Researcher: The target is an HPt domain-containing protein from Gammaproteobacteria: MNMARLNMSQIDELKDLMEEAFADLVETYISDCEEKITRLRAAIEASDAPLSAEISHSLKGSSANICAEDLSDLFKAIEDQARLDNLSQMPQPFSDVQDEYQRVKGALQNLL

The starting nanobody, numbered sequentially, is: EVQLVESGGGLVQAGGSLRLSCVASGINRDEYLQAWYRQPPGNERDWVATIVFDAAVYADSVKGRFTVSRDNAKNTLYLQMNSLEPEDTATYYCWDRSQKIWGQGTLVTVSS

A model of the two together, with the target as the first chain:
């Protein structure tokens, strides 16, 4: 099992501030992220560049806030290409997102 | 200069409602993890609610009574507080994870 890199110093700060609510935050992030990844795939397949940019922007921000820097960077790459209306090259970057998300999910669940 | 400014606090009778606002100035970013905390007189700061994009989590003590929301166009975080109880009396603070800053606080006093 490959472990995604979480920024652990930032995780420790977040756990201190959230206290008992950290588990709720993680579970909410996972549920929200899976829904939005599904919507992002559909938007890319429909060649909807504005929607693809909007959804990936949202996922970039929430992933950065949960301390998943590599996953956030992958969503930024998709956002940047969508804003340039360059959706034809998305199969590989989207596959990379799915792989990294599974590592992030596992790492977050191990912190609970 | 980055600042968070809370407003909307005041004196309200038990059972009443109040809406707090937190305006972020000097920040030109979307979709941050932001939260409400409160500090009752003479007590430690308590977590109230967190919002990341369109997902929200609440402390058990406020579920069903408080609603957090955000207007990204106005860079403003809101806390709608209904069915207020004397135990809700506190200075309410907003917090921004990306900047790791707190507002100055707004006092809510709930009288019986």
């Amino acid at each position: 099992m490959n472990m995604a890199r979480l920024n652990m110093s930032q995780i420790d700060e977040l756990k201190d501030l959230m206290e008992e609510a950290f588990a709720d935050l993680v579970e909410t992030y996972i549920s929200d992220c899976e829904e939005k990844i599904t919507r992002l795939r559909a938007a890319i397949e429909a060649s909807d560049a504005p929607l693809s940019a909007e959804i990936s922007h949202s996922l970039k921000g929430s992933s950065a806030n949960i301390c998943a820097e590599d996953l956030s960077d992958l969503f930024k790459a998709i956002e940047d290409q969508a804003r340039l209306d360059n959706l034809s090259q998305m199969p590989q970057p989207f596959s990379d997102v799915q792989d990294e998300y599974q590592r992030v999910k596992g790492a977050l669940q191990n912190l609970l | 200069e980055v600042q968070l400014v809370e407003s909307g606090g005041g004196l309200v009778q038990a059972g009443g409602s109040l809406r707090l606002s937190c305006v972020a100035s000097g920040i030109n970013r979307d979709e941050y993890l932001q939260a409400w905390y409160r500090q009752p007189p003479g007590n430690e700061r308590d977590w109230v609610a967190t919002i990341v994009f369109d997902a929200a989590v609440y402390a058990d003590s406020v579920k069903g009574r408080f609603t957090v929301s955000r207007d990204n166009a106005k860079n403003t975080l809101y806390l709608q507080m209904n069915s207020l109880e004397p135990e809700d009396t506190a200075t309410y603070y907003c917090w921004d994870r990306s900047q790791k800053i707190w507002g100055q606080g707004t006092l809510v006093t709930v009288s019986s």

Modeller: All structures and binding effects here are predictions, not experimental measurements.

Researcher: What does E31D/Y32E/R97K do to the binder?

Modeller: Computed binding stays about level, so the start remains the running best. With or without these CDR1 and CDR3 substitutions, the nanobody has no reliable placement on the target.

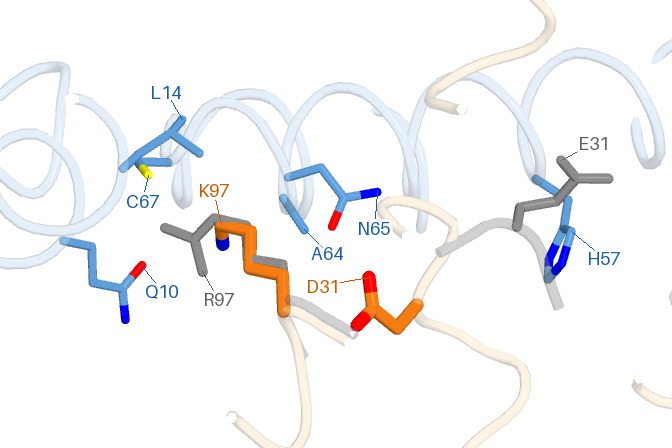
R97K and E31D near target Gln10, His57 and Asn65, with old side chains gray, new ones orange and target residues blue. These views use one predicted model apiece and draw its polar contacts as dashes; the discussion ignores those that don't recur across predictions.

Researcher: And L33H/V52L/F53L, in CDR1 and CDR2?

Modeller: Predicted affinity falls. The binding position is still uncertain, so contacts cannot explain why.

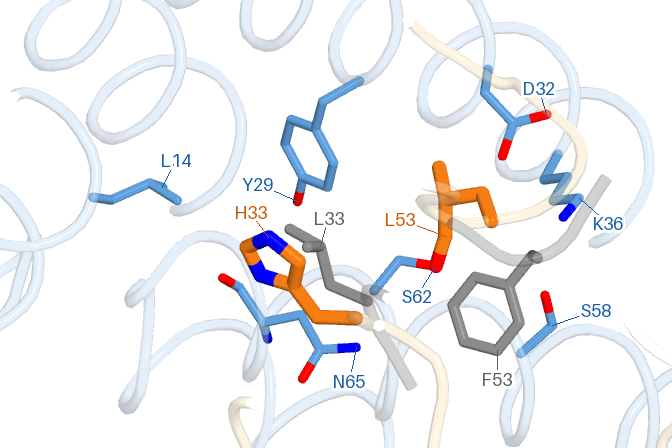
F53L and L33H near target Tyr29, Asp32 and Asn65.

Researcher: What about E31S/W95I/R97T?

Modeller: This CDR1 and CDR3 step also comes out behind in the prediction, again without a dependable structure to interpret.

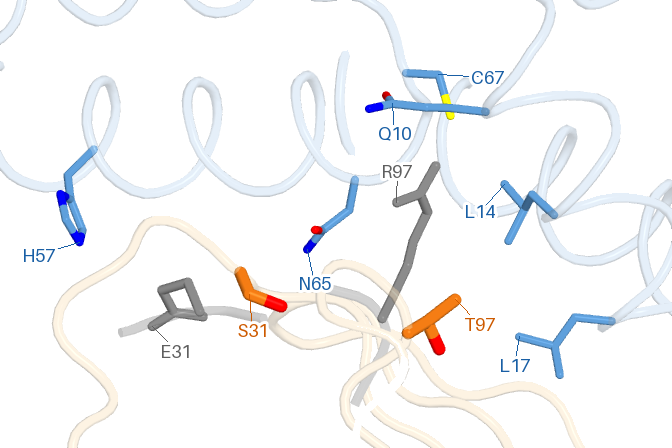
R97T and E31S near target Leu14, His57 and Asn65.

Researcher: How does V57F fare?

Modeller: Computed binding goes up sharply, making this the running best. The nanobody now has a defined placement, with its CDR2 Phe57 against target Met18, Asp24, Leu25 and Thr28. The ring probably covers this partly hydrophobic helical surface better than the smaller valine can.

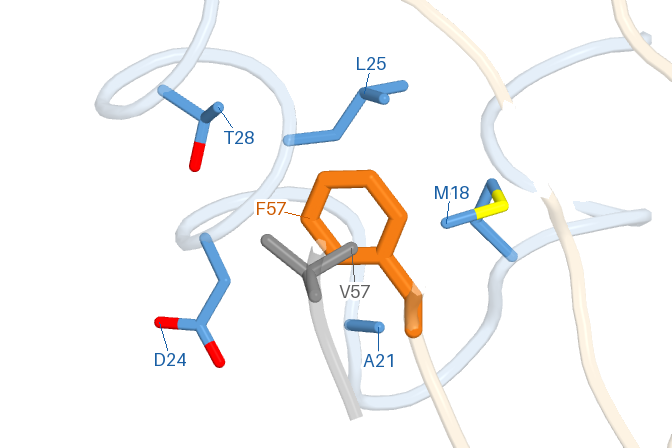
V57F near target Met18, Asp24, Leu25 and Thr28.

Researcher: What happens on adding V52F/F53L/K100R?

Modeller: Predicted affinity rises, and all three carry forward. In CDR2, Val52 touched target Asn65, whereas Phe52 lies against Leu25, Tyr29 and Ser62, taking over much of the surface that binder Phe53 covered. Leu53 instead meets target Thr28 and Asp32.

In CDR3, Lys100's salt bridge to target Glu13 passes to binder Arg97, while Arg100 only grazes target Gln10. Moving the ring may be what helps, but no substitution is isolated.

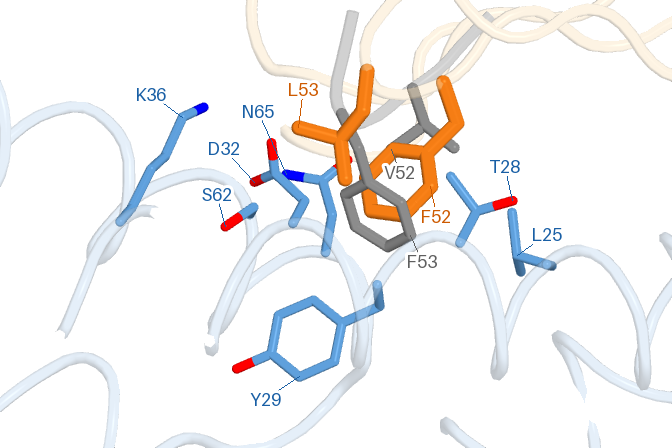
F53L and V52F near target Leu25, Thr28, Tyr29, Asp32 and Ser62.

Researcher: And E31Q/L33T/F52I?

Modeller: Computed binding goes down steeply, and the placement becomes unreliable. In the running best, Glu31 forms a salt bridge with target Lys36, while Leu33 touches target Leu25 and Asn65, making a backbone hydrogen bond to the latter. A charge, a hydrophobic leucine and the Phe52 ring disappear together, so any could be responsible.

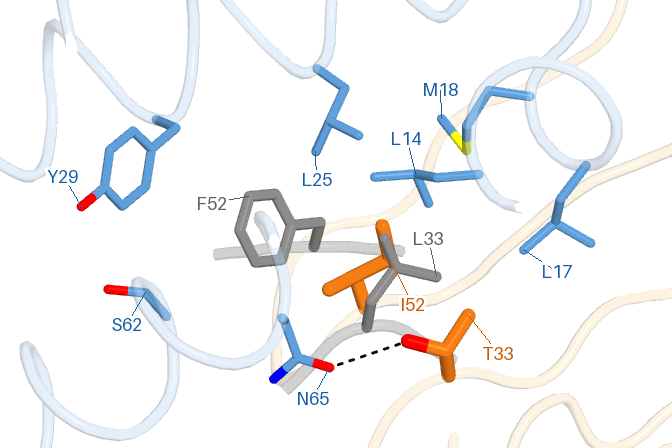
F52I and L33T near target Leu25, Tyr29, Ser62 and Asn65.

Researcher: What does L53Q do?

Modeller: It is predicted to impair binding. Leu53 rests against target Thr28 and Asp32, while Gln53 hydrogen-bonds to Asp32 and Ser62. Those new bonds may not repay the cost of stripping water from the polar groups.

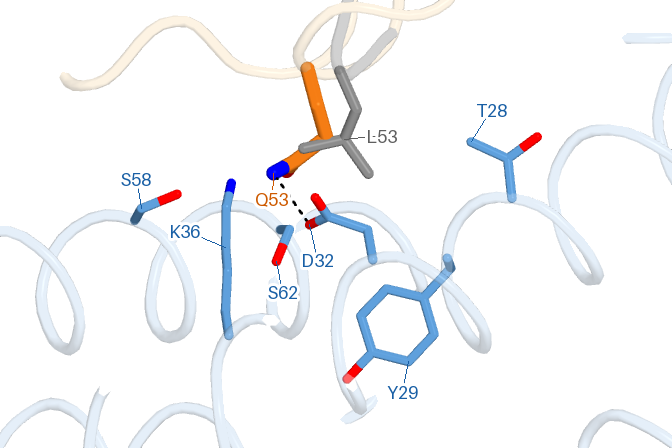
L53Q near target Thr28, Asp32 and Ser62.

Researcher: How about Y32M/F52H/S98Y?

Modeller: Predicted affinity falls. The smaller, more polar His52 keeps target Leu25 but loses Tyr29 and Ser62. Binder Met32 gives up tyrosine's contact with target Gly61, and Tyr98 trades serine's hydrogen bond to target Asn65 for contact with Ala64. Binder Leu33 also loses its backbone bond, leaving several possible causes.

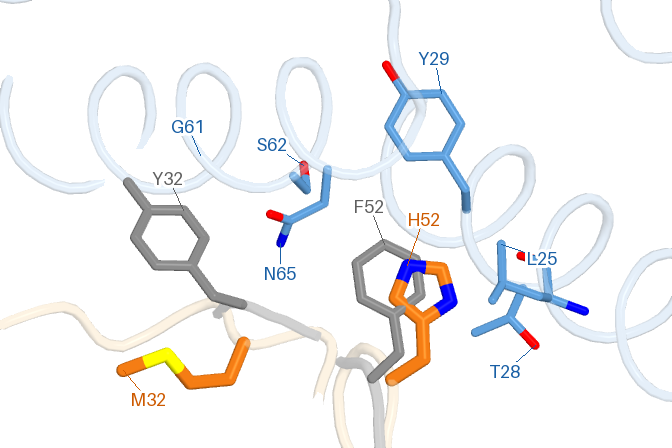
F52H and Y32M near target Leu25, Tyr29, Gly61 and Ser62.

Researcher: And Y32R alone?

Modeller: Computed binding hardly moves, so Tyr32 stays. Arg32 loses target Gly61, but neighbouring binder Glu31 picks up Gly61, Ser62 and Asn65, perhaps compensating. The salt bridge from binder Arg97 to target Glu13 also disappears.

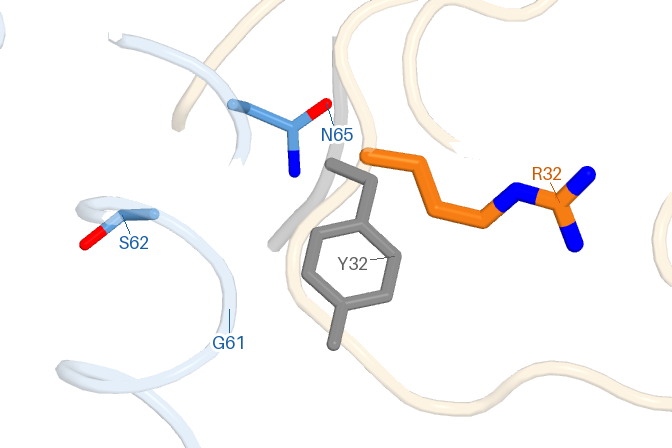
Y32R near target Gly61, Ser62 and Asn65.

Researcher: What comes of R97G?

Modeller: It comes out ahead in the prediction and becomes the running best. Arg97 had that salt bridge, contacts with target Leu14 and Asn65, and a hydrogen bond to the Asn65 backbone. Gly97 merely brushes Asn65.

However, binder Trp95 now reaches target Met18, and framework Trp102 reaches target Leu17. Removing the long side chain plausibly lets these rings settle onto hydrophobic surface. CDR2 adjusts too: Phe52 takes over target Thr28 from Leu53, and Phe57 loses target Met18 and Leu25.

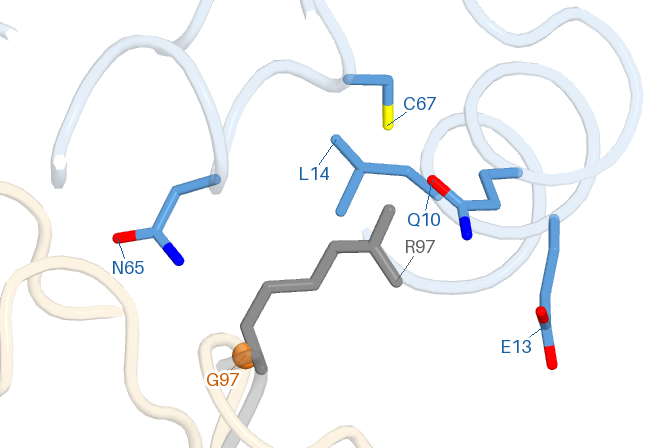
R97G near target Glu13, Leu14 and Asn65.

Researcher: What about A55R?

Modeller: Predicted affinity is essentially unchanged, and Ala55 stays. This CDR2 alanine skims target Thr28, and arginine's fuller contact there brings no evident benefit.

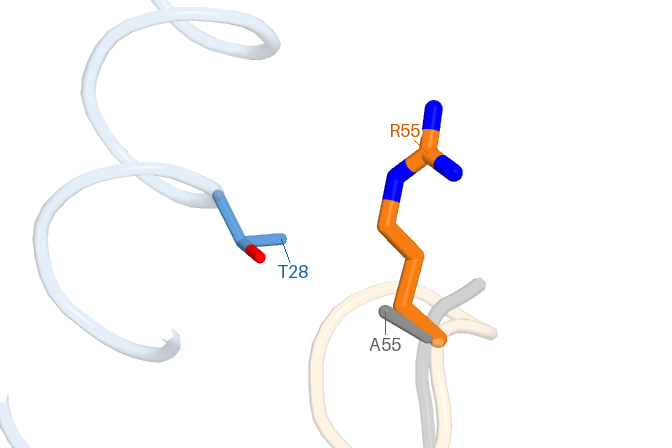
A55R near target Thr28.

Researcher: And Y32S/A55R/S98L?

Modeller: Computed binding goes down. Arg55 again meets target Thr28, while Ser32 loses target Gly61. Leu98 touches target Ala64 and bonds to Asn65 through the backbone, but lacks serine's hydroxyl. Since A55R alone is neutral, the other two substitutions are the likelier causes.

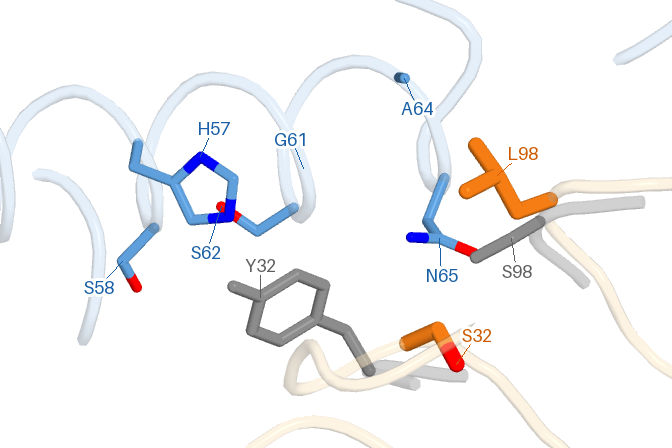
Y32S and S98L near target Gly61, Ala64 and Asn65.

Researcher: How does A59H fare?

Modeller: It ties in the prediction and is not kept. Alanine and histidine at this CDR2 position both scarcely reach target Glu20, suggesting a peripheral site.

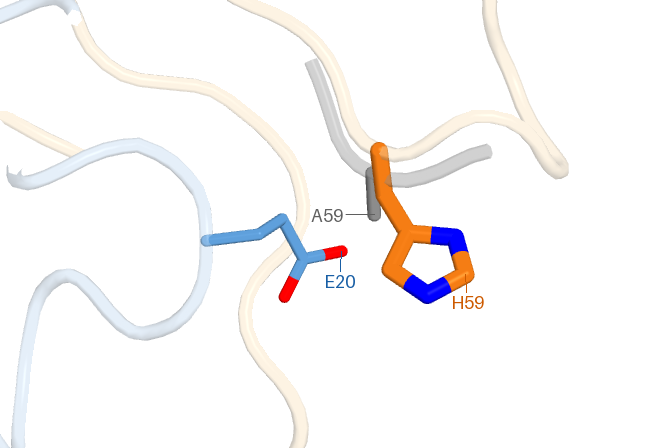
A59H near target Glu20.

Researcher: What does F57L/G97Y/S98I do?

Modeller: It is predicted to impair binding severely, leaving no trustworthy placement. It removes the Phe57 ring from target Asp24, adds bulk at Gly97 and replaces Ser98, a hydrogen-bond partner of target Asn65. Crowding in CDR3 is plausible, but the effects cannot be separated.

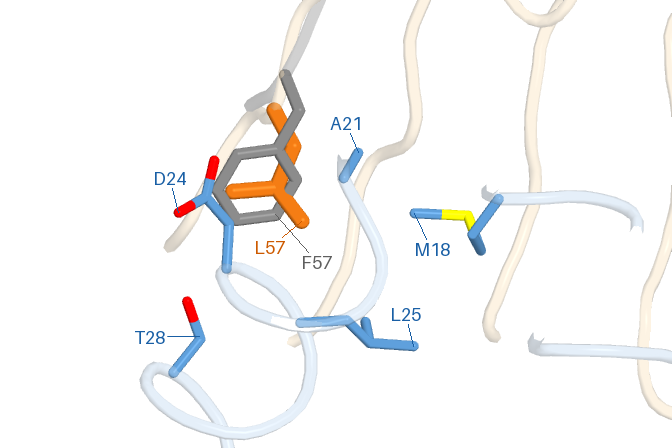
F57L near target Met18, Asp24 and Leu25.

Researcher: And T50S?

Modeller: Predicted affinity falls. Both residues touch target Met18 from CDR2, but with serine, binder Trp95 loses Met18 and Phe52 loses target Thr28. Gains elsewhere, including a salt bridge from Glu31 to target Lys36, do not compensate. Threonine's methyl group may support the packing around the methionine.

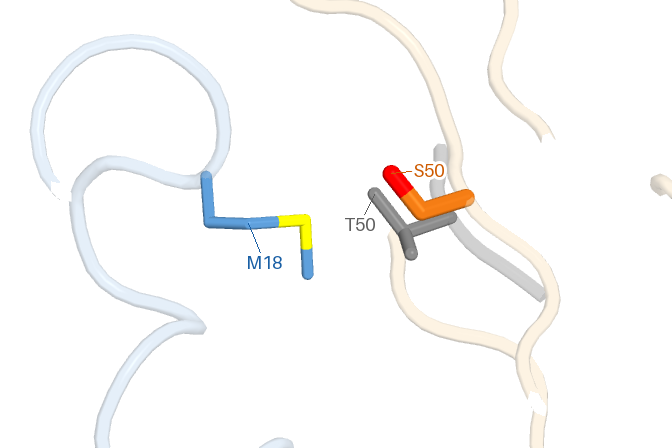
T50S near target Met18.

Researcher: What about D30N/G97S/R100I?

Modeller: It comes out far behind in the prediction. Binder Asp30 hydrogen-bonds to target His57, whereas Asn30 holds no lasting contact. Ile100 loses arginine's faint contacts. Ser97 gains a hydrogen bond to target Asn65, but binder Leu33 and Ser98 lose theirs, and Trp95 leaves target Met18. The blame cannot be pinned on one substitution.

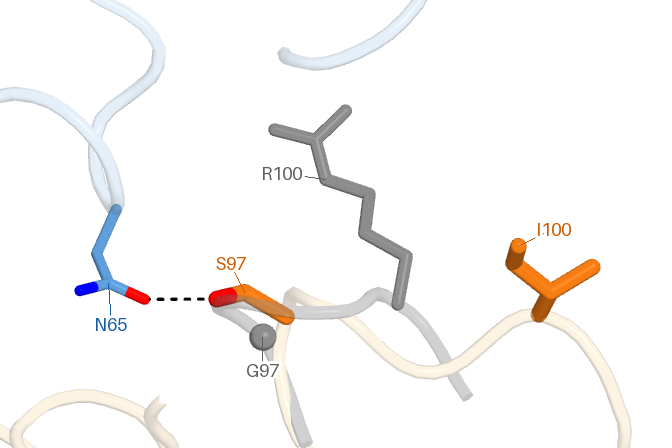
R100I and G97S near target Asn65, with the old binder overlaid on the new pose.

Researcher: And L53A?

Modeller: Computed binding goes down sharply. Leu53 sits against target Asp32, which alanine hardly reaches. Together with L53Q, this suggests the position needs both size and nonpolar character, even beside an acidic residue.

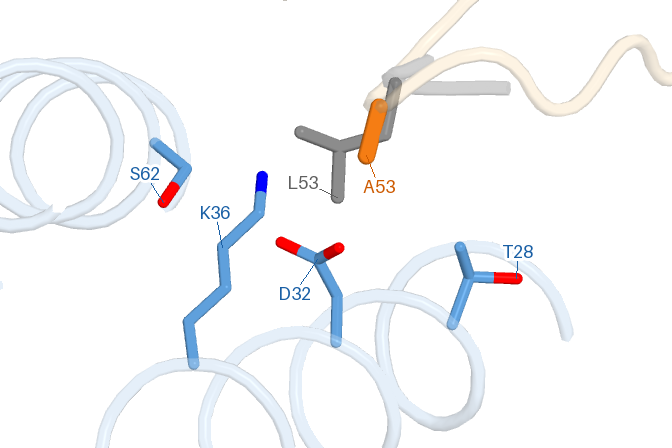
L53A near target Thr28, Asp32 and Lys36.

Researcher: Which design is best overall?

Modeller: The one carrying V52F/F53L/V57F/R97G/K100R, with a confidently modelled interface and predicted affinity far above the start: EVQLVESGGGLVQAGGSLRLSCVASGINRDEYLQAWYRQPPGNERDWVATIFLDAAFYADSVKGRFTVSRDNAKNTLYLQMNSLEPEDTATYYCWDGSQRIWGQGTLVTVSS

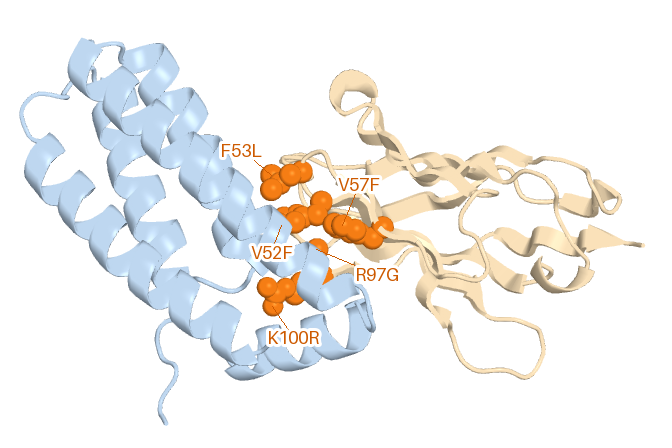
The final complex, with the target pale blue, the binder pale orange and side chains differing from the start as orange spheres.

Researcher: What does this target want from a binder?

Modeller: The predictions favor hydrophobic coverage of its helices. In CDR2, that means aromatic Phe57 at target Asp24, aromatic Phe52 across target Leu25, Thr28, Tyr29 and Ser62, and a sizeable nonpolar Leu53 at target Asp32. The target's Leu14, Leu17 and Met18 patch is covered by binder Thr50, Trp95 and framework Tyr37 and Trp102, apparently helped by tiny Gly97.

They also favor keeping the hydrogen bonds from binder Asp30 to target His57, and from Ser98 and the Leu33 backbone to target Asn65, although these positions, like 52, change only in combinations.

They argue against shrinking binder position 50 or 53, making 53 polar, or restoring arginine at 97, while extra bulk at 55 or 59 adds nothing evident. An added hydrogen bond or salt bridge looks like a poor trade here when it costs hydrophobic packing.